# Side-chain swaps in a nanobody against a bacterial VapC toxin

The nanobody covered a mostly helical surface on a bacterial VapC family toxin from a type II toxin-antitoxin system. Nonpolar side chains lay there between an aspartate-bearing loop and a helix carrying both acidic and basic residues.

Target sequence: MIGLDTNVLVRYLVQDDPKQSQLASQLMSGFTSADPGYLSLIVLVETIWVLRRSYKLDPRDISRAILKLSSAEEILVESPEMVRRAARESAGGADFADALIVLSGRDSGCEYTATFDQRAAELDGMELLR

Starting nanobody: QVQLVESGGGLVQAGGSLRLSCAASGNISSSYIMGWYRQTPGSQRELVATINWGESYYAGNTNYVDSVKGRFTISGDNAKNTVYLQMSSLKPEDTAVYYCNLNRLLGPVLEEDNYWGQGTQVTVSS

Predicted structure:
């Protein structure tokens, strides 16, 4: 089982570098349900940040892509139900990392997650610290 | 919807030049990668050149496959929504069908975000 670093996943998704995107695509095509590629939460958060900030992609498009990747038999995602929930929240306007933070906290028994960010506090389970 | 119209292919002698054009029309509203692929019979399509387009921080960046670097130049004209591939010092191995592609940056996962032209033949005689 081979893990994917952020730069490999970005080259695969974006296809903006003929050499590296070709290599990334070849690696992805070799994954099977018996020997999948692995995506960690850290790689997903970083990838989404790059796609949002550097590539200016619409979060709804990113969410659809993450949902498809997390459902592929040849891809194993860390905490896949949590990732899918965070992707759906992000499609609705929430930040993906903020959604993961609150969901991860809830899974560990947190009462809520404290934040200074007014927009993040709109998420159920986050509370603004005043 | 996006439509891509290619032109500029043809027959040229080795060492010659051609300029391919790809005019994009329709709803082109966010960041894109525009590129040229080529394909010979019996082979998979090869990505030849890319240009980052639209609102991306990387807008205007270009990349090439090693075999064409220094010989081919991809460029864009925002006023005409057109991308060009200037091909110089052409070799017989550059003979292929060239396809224009517009990728909304997630085309490998989201097929509906990936648009193709019909292709234009480039033939380089020795």
């Amino acid at each position: 089982m081979i893990g994917l670093d952020t730069n490999v996943l970005v080259r695969y998704l974006v296809q903006d570098d003929p050499k590296q995107s070709q290599l990334a695509s070849q690696l992805m095509s070799g994954f099977t349900s018996a020997d999948p590629g692995y995506l960690s939460l850290i790689v997903l958060v970083e990838t989404i940040w790059v796609l949002r900030r550097s590539y200016k992609l619409d979060p709804r498009d990113i969410s659809r892509a993450i949902l498809k990747l997390s459902s592929a038999e040849e891809i194993l995602v860390e905490s896949p139900e949590m990732v899918r929930r965070a992707a759906r929240e992000s499609a609705g306007g929430a930040d993906f990392a903020d959604a993961l933070i609150v969901l991860s906290g809830r899974d560990s028994g947190c009462e809520y997650t404290a934040t200074f960010d007014q927009r993040a506090a709109e998420l159920d389970g986050m509370e603004l610290l005043r | 919807q996006v439509q891509l119209v290619e032109s500029g292919g043809g027959l040229v002698q080795a060492g010659g030049s051609l300029r391919l054009s790809c005019a994009a029309s329709g709803n082109i509203s966010s960041s894109y990668i525009m590129g040229w692929y080529r394909q010979t019979p019996g082979s998979q399509r090869e990505l030849v050149a890319t240009i980052n387009w639209g609102e991306s921080y990387y807008a205007g960046n270009t990349n090439y496959v090693d075999s064409v670097k220094g010989r081919f130049t991809i460029s864009g004209d925002n006023a005409k929504n057109t991308v060009y591939l200037q091909m110089s010092s052409l070799k017989p191995e550059d003979t292929a069908v060239y396809y224009c592609n517009l990728n909304r940056l997630l085309g490998p996962v989201l097929e509906e975000d990936n648009y193709w032209g019909q292709g234009t033949q480039v033939t380089v005689s020795s």

All structures and binding outcomes described here were computed, and none was measured. Numbering runs sequentially along each chain and follows no antibody scheme.

At the start, the binder's CDR3 loop laid L105, L106 and V109 across target L13, V14, L57 and A65, while its R104 formed a salt bridge with target D61. CDR1, CDR2 and the framework added contacts around target D16 and Y55. Each round tested swaps on the best design so far, called the reference.

## Round 1: Y58→M and L110→K

Y58→M with L110→K was inferior by the score, leaving the starting design as the reference. In CDR2, Y58 had rested against target S54 and Y55, and in CDR3, L110 against target R64, A65 and K68. The variant could not be placed reliably. Target R64 and K68 may have repelled the lysine, although neither swap was tested alone.

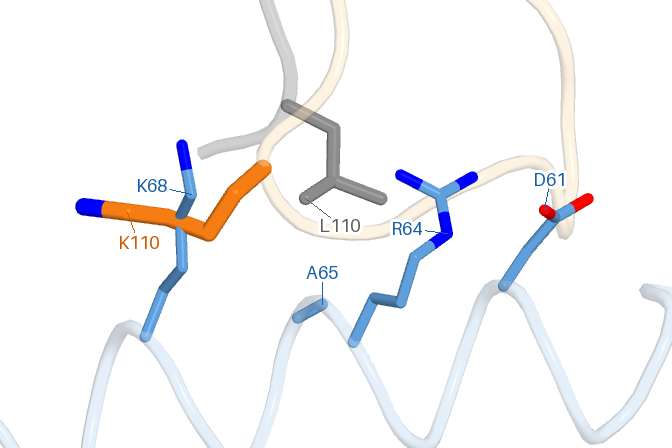
L110→K, overlaid on the reference pose near target R64, A65 and K68, with the old side chain gray, the new one orange and target residues blue. Here and below, any dashes link polar atoms that lie close in one sampled model; the description keeps to bonds found in a majority of the models.

## Round 2: Y58→M, N103→L and L106→I

Together, Y58→M, N103→L and L106→I scored as inferior and were dropped. Besides replacing Y58, they altered CDR3, where N103 had hydrogen-bonded to the backbone of target V14 and L106 had nestled among target L13, L57, D61 and A65. A leucine side chain cannot form that hydrogen bond, but without a dependable model of the complex the cause remained open.

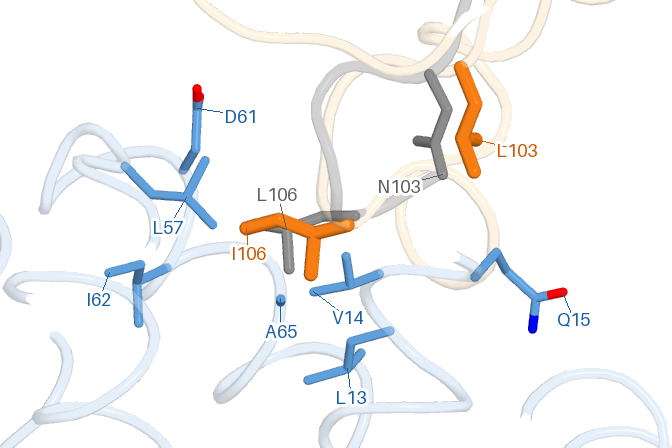
L106→I and N103→L near target L13, V14, L57 and A65.

## Round 3: L105→I

The single swap L105→I was superior by the score and entered the reference. Both side chains touched target V14, Y55 and L57, so the branch nearer the backbone may have helped by reseating CDR3. Consistent with that, neighboring L106 gained a backbone-to-backbone hydrogen bond with target L13. The improvement came even though binder S56 and N103 lost their hydrogen bonds to the target.

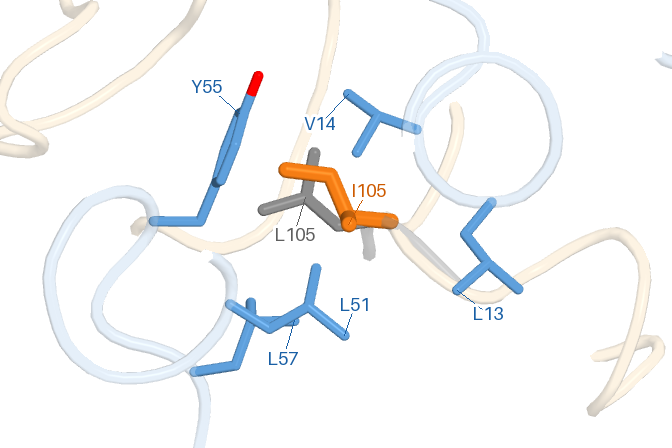
L105→I among target V14, Y55 and L57.

## Round 4: Y58→N, I105→V and L106→V

The combination of Y58→N, I105→V and L106→V was inferior to the new reference. Binder N58 made no lasting contact, V105 lost target V14 and Y55, and V106 kept its backbone bond but lost target L51, D61 and I62. The shorter side chains probably left the nonpolar surface underfilled.

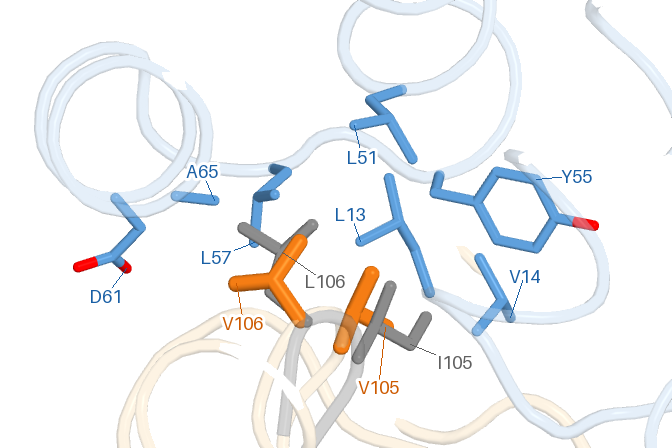
L106→V and I105→V near target V14, L51, Y55 and L57.

## Round 5: Y58→L and L106→M

Pairing Y58→L with L106→M gave a design far inferior by the score. No trustworthy pose emerged to explain it. Both replacements were hydrophobic, which suggested that the tyrosine's ring or hydroxyl, or the leucine's branched shape, offered something beyond nonpolar bulk.

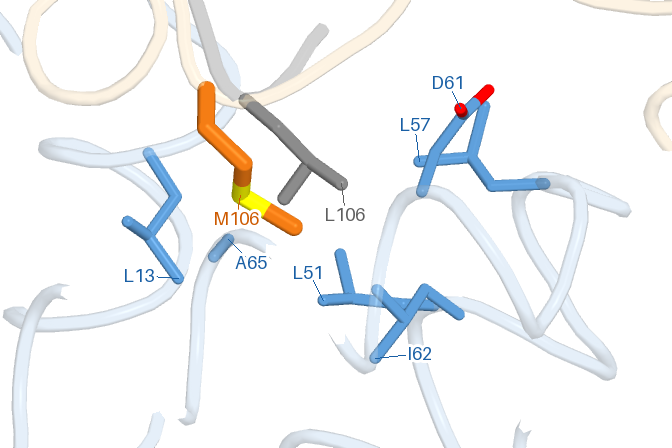
L106→M near target L13, L57, I62 and A65.

## Round 6: N103→H and P108→K

N103→H and P108→K, both in CDR3, were jointly superior by the score and were carried forward. Where N103 had only grazed target V14 and Q15, H103 hydrogen-bonded to both backbones and lay against Q15. K108 kept the proline's partners, target Y12 and Q15. The histidine's bonds plausibly outweighed a backbone bond lost between binder Y57 and target S54, though the lysine may also have contributed.

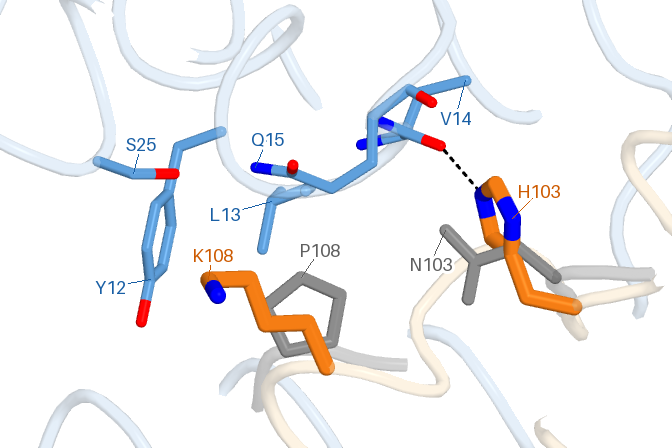
P108→K and N103→H beside target Y12, V14 and Q15.

## Round 7: N52→E, E112→D and D113→G

With N52→E, E112→D and D113→G, the design scored as superior and became the reference. In CDR2, E52 settled against target Y55, which N52 had only brushed, but approached the like charge of target D16. In CDR3, the shorter D112 gave up a salt bridge with target R64, and position 113 had no stable contact before or after. These mixed changes did not explain the gain.

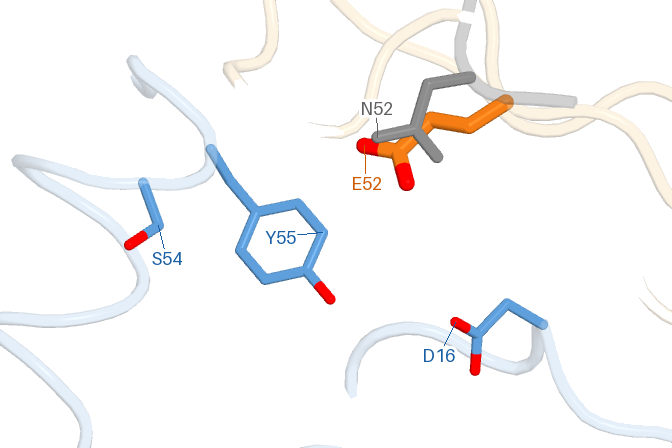
N52→E near target D16, S54 and Y55.

## Round 8: S31→G and W53→V

The swaps S31→G and W53→V proved superior by the score, and both were kept. CDR1 position 31 went from skimming target Y55 and L57 to skimming only L57, while CDR2 position 53 engaged the target steadily in neither form. No new contact accounted for the result, though an effect on loop shape was possible.

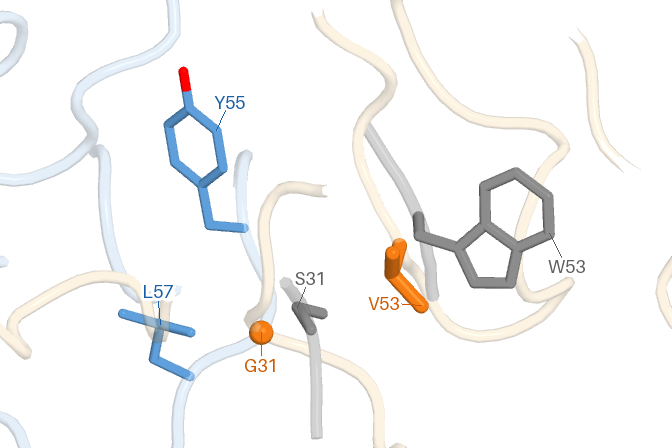
S31→G and W53→V with target Y55 and L57.

## Round 9: H103→N, I105→G and G113→D

H103→N, I105→G and G113→D left the design far inferior by the score. Binder N103 bonded to target V14 but no longer to Q15, and D113 sat near the like-charged target D61. G105 surrendered the packing against target V14, Y55 and L57, and adjacent L106 lost its backbone bond. Removing the isoleucine side chain may have opened a gap and loosened CDR3, but any of the swaps could have contributed.

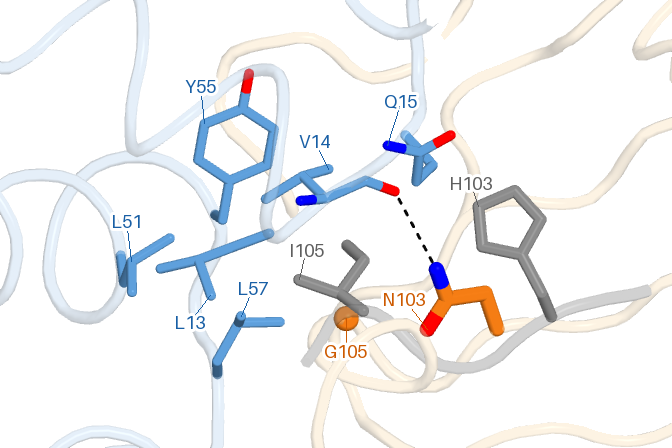
I105→G and H103→N near target V14, Q15, Y55 and L57.

## Round 10: I33→V, T50→I and L106→V

A variant carrying I33→V, T50→I and L106→V was inferior to the reference. In CDR1, V33 lost the isoleucine's close fit against target V14 and D16. In CDR2, I50 still touched target D16 but lacked the hydroxyl to bond with its backbone. Binder V106 again fell short of target D61 and I62. Each was a plausible cost.

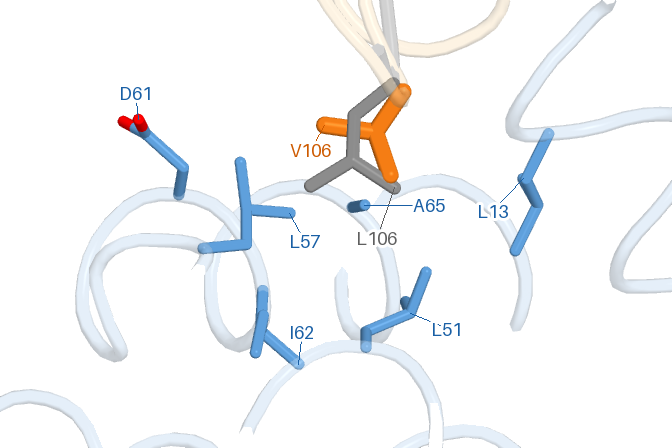
L106→V among target L13, L57, D61 and I62.

## Round 11: K108→S and L110→P

After K108→S and L110→P, the design was far inferior by the score. K108 had leaned on target Y12 and Q15, and L110 on target R64 and A65, but the new contacts could not be modelled with confidence. Serine has less reach and proline restricts the backbone, so either might have unsettled CDR3.

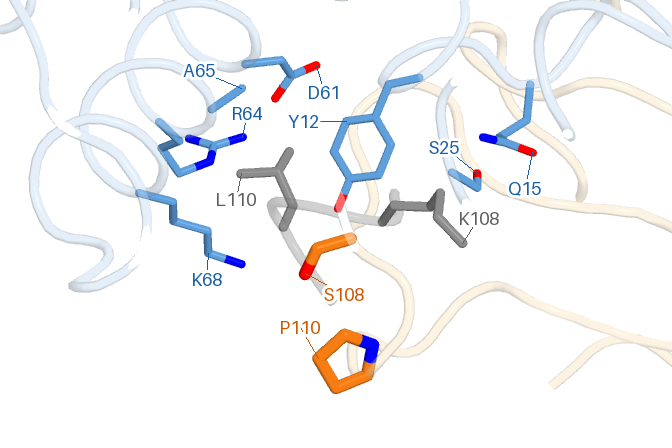
K108→S and L110→P near target Y12, Q15, R64 and A65.

## Round 12: H103→N, L106→I and V109→I

Combining H103→N, L106→I and V109→I produced an inferior score. Binder N103 lacked the histidine's hydrogen bonds, and I106 exchanged target I62 and A65 for L51. I109 added target L13 to the valine's contacts with target A65, K68 and L69, apparently without making up for the losses.

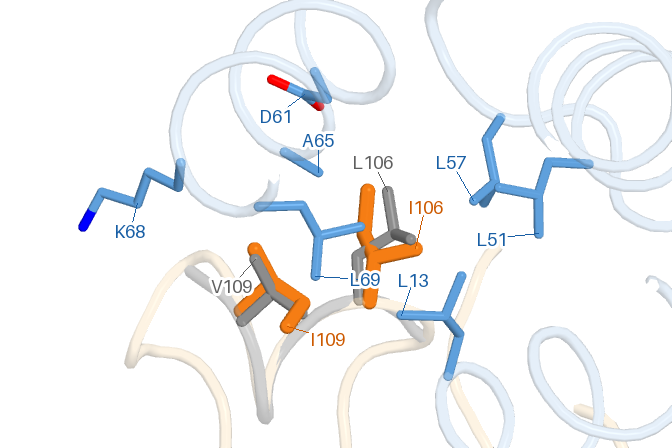
L106→I and V109→I near target L13, L51, A65 and L69.

## Round 13: L106→W

On its own, L106→W was far inferior by the score. Tryptophan kept the backbone bond to target L13 and reached target L51, but lost target L57, D61 and I62. The broad, rigid ring probably could not settle where leucine had fitted, and a new salt bridge from binder D112 to target R64 did not compensate.

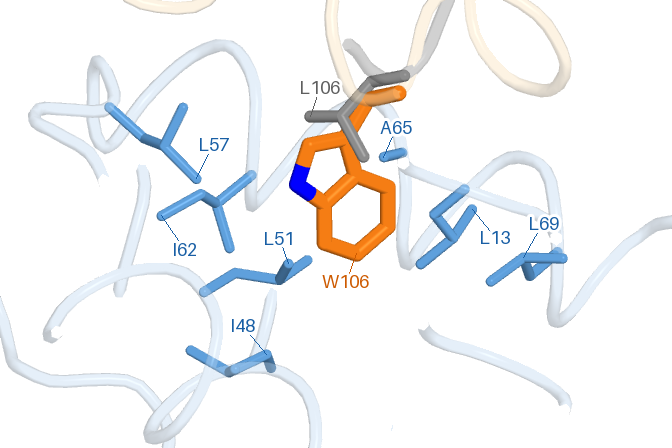
L106→W among target L13, L51, L57, I62 and A65.

## Round 14: T50→H and L106→K

T50→H plus L106→K scored as far inferior to the reference. With no credible pose, the reasons could only be inferred. Lysine would bring a charge among target L13, L57 and I62, and histidine might not reproduce the threonine's bond to the backbone of target D16.

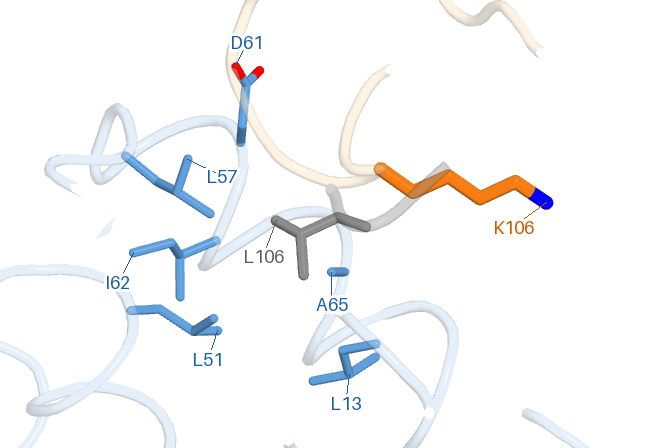
L106→K, overlaid on the reference pose, near target L13, L57, D61 and I62.

## Round 15: R104→E and I105→L

The design with R104→E and I105→L was far inferior by the score. Charge reversal removed the salt bridge to target D61, and L105 missed target Y55. Farther away, binder T50 let go of target D16. Leucine had already trailed isoleucine in round 3, so the lost salt bridge was probably not the only cause.

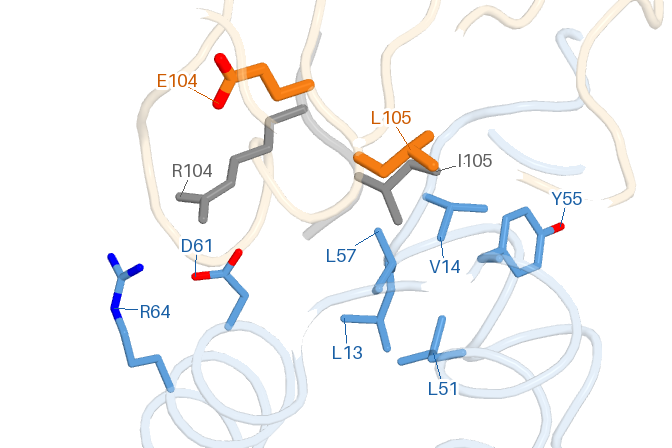
I105→L and R104→E near target V14, Y55, D61 and R64.

## Round 16: I33→L and L110→A

Introducing I33→L and L110→A made the design far inferior by the score. Binder L33 held target D16 but lost V14, and A110 traded packing against target R64 and A65 for a backbone hydrogen bond to target K68. Binder H103 also lost its bond to target Q15, and I105 its contact with target Y55, suggesting a wider shift.

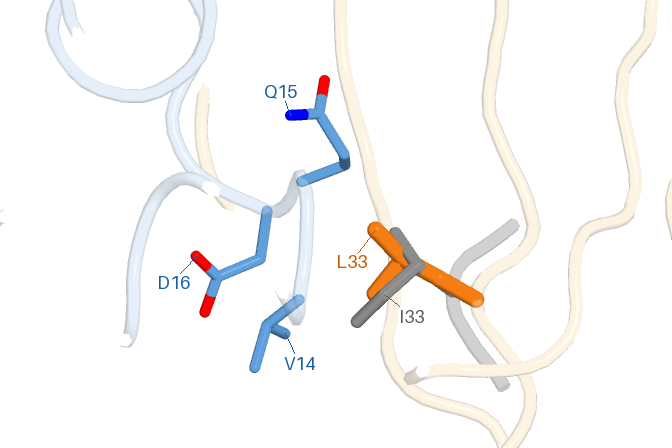
I33→L beside target V14, Q15 and D16.

## The final design

The best design came from round 8 and carried S31→G, N52→E, W53→V, N103→H, L105→I, P108→K, E112→D and D113→G. It was far superior to the start by the score, and its interface was predicted with confidence.

Final nanobody: QVQLVESGGGLVQAGGSLRLSCAASGNISSGYIMGWYRQTPGSQRELVATIEVGESYYAGNTNYVDSVKGRFTISGDNAKNTVYLQMSSLKPEDTAVYYCNLHRILGKVLEDGNYWGQGTQVTVSS

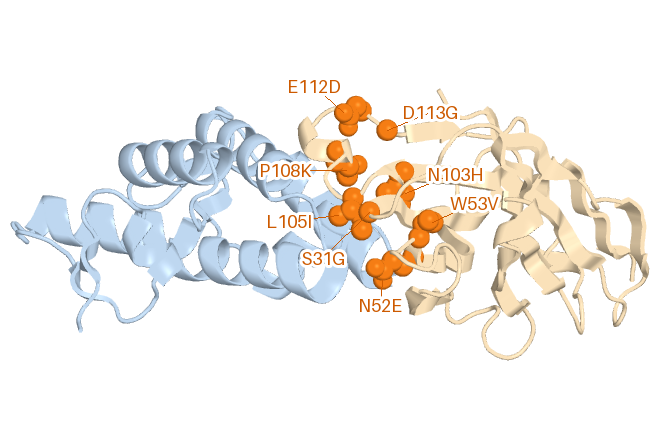
The final complex, with the target pale blue, the binder pale orange and side chains that differ from the start as orange spheres.

## What this target wants from a binder

The predictions favored a closely fitted aliphatic core in CDR3, with isoleucine at 105 against target V14, Y55 and L57, and leucine at 106 among target L13, L57, I62 and A65. Binder V109 and L110 extended this contact along the helix. Every design that replaced L106 was inferior, although only tryptophan was tested there alone.

Around that core, the favored designs had polar anchors: binder H103, T50 and N63 bonded to the target backbone from V14 to D16, and R104 paired with target D61. They also kept binder I33 against target V14 and D16, and K108 against target Y12 and Q15. Smaller residues were accepted at binder positions 31, 53, 112 and 113, which ended with little or no contact.

The predictions argued against tryptophan at binder position 106. Less certainly, because the swaps came in groups, they also argued against shrinking 105 or 106, placing a charge at 106, reversing the charge at 104, and replacing I33, T50, Y58, H103 or L110.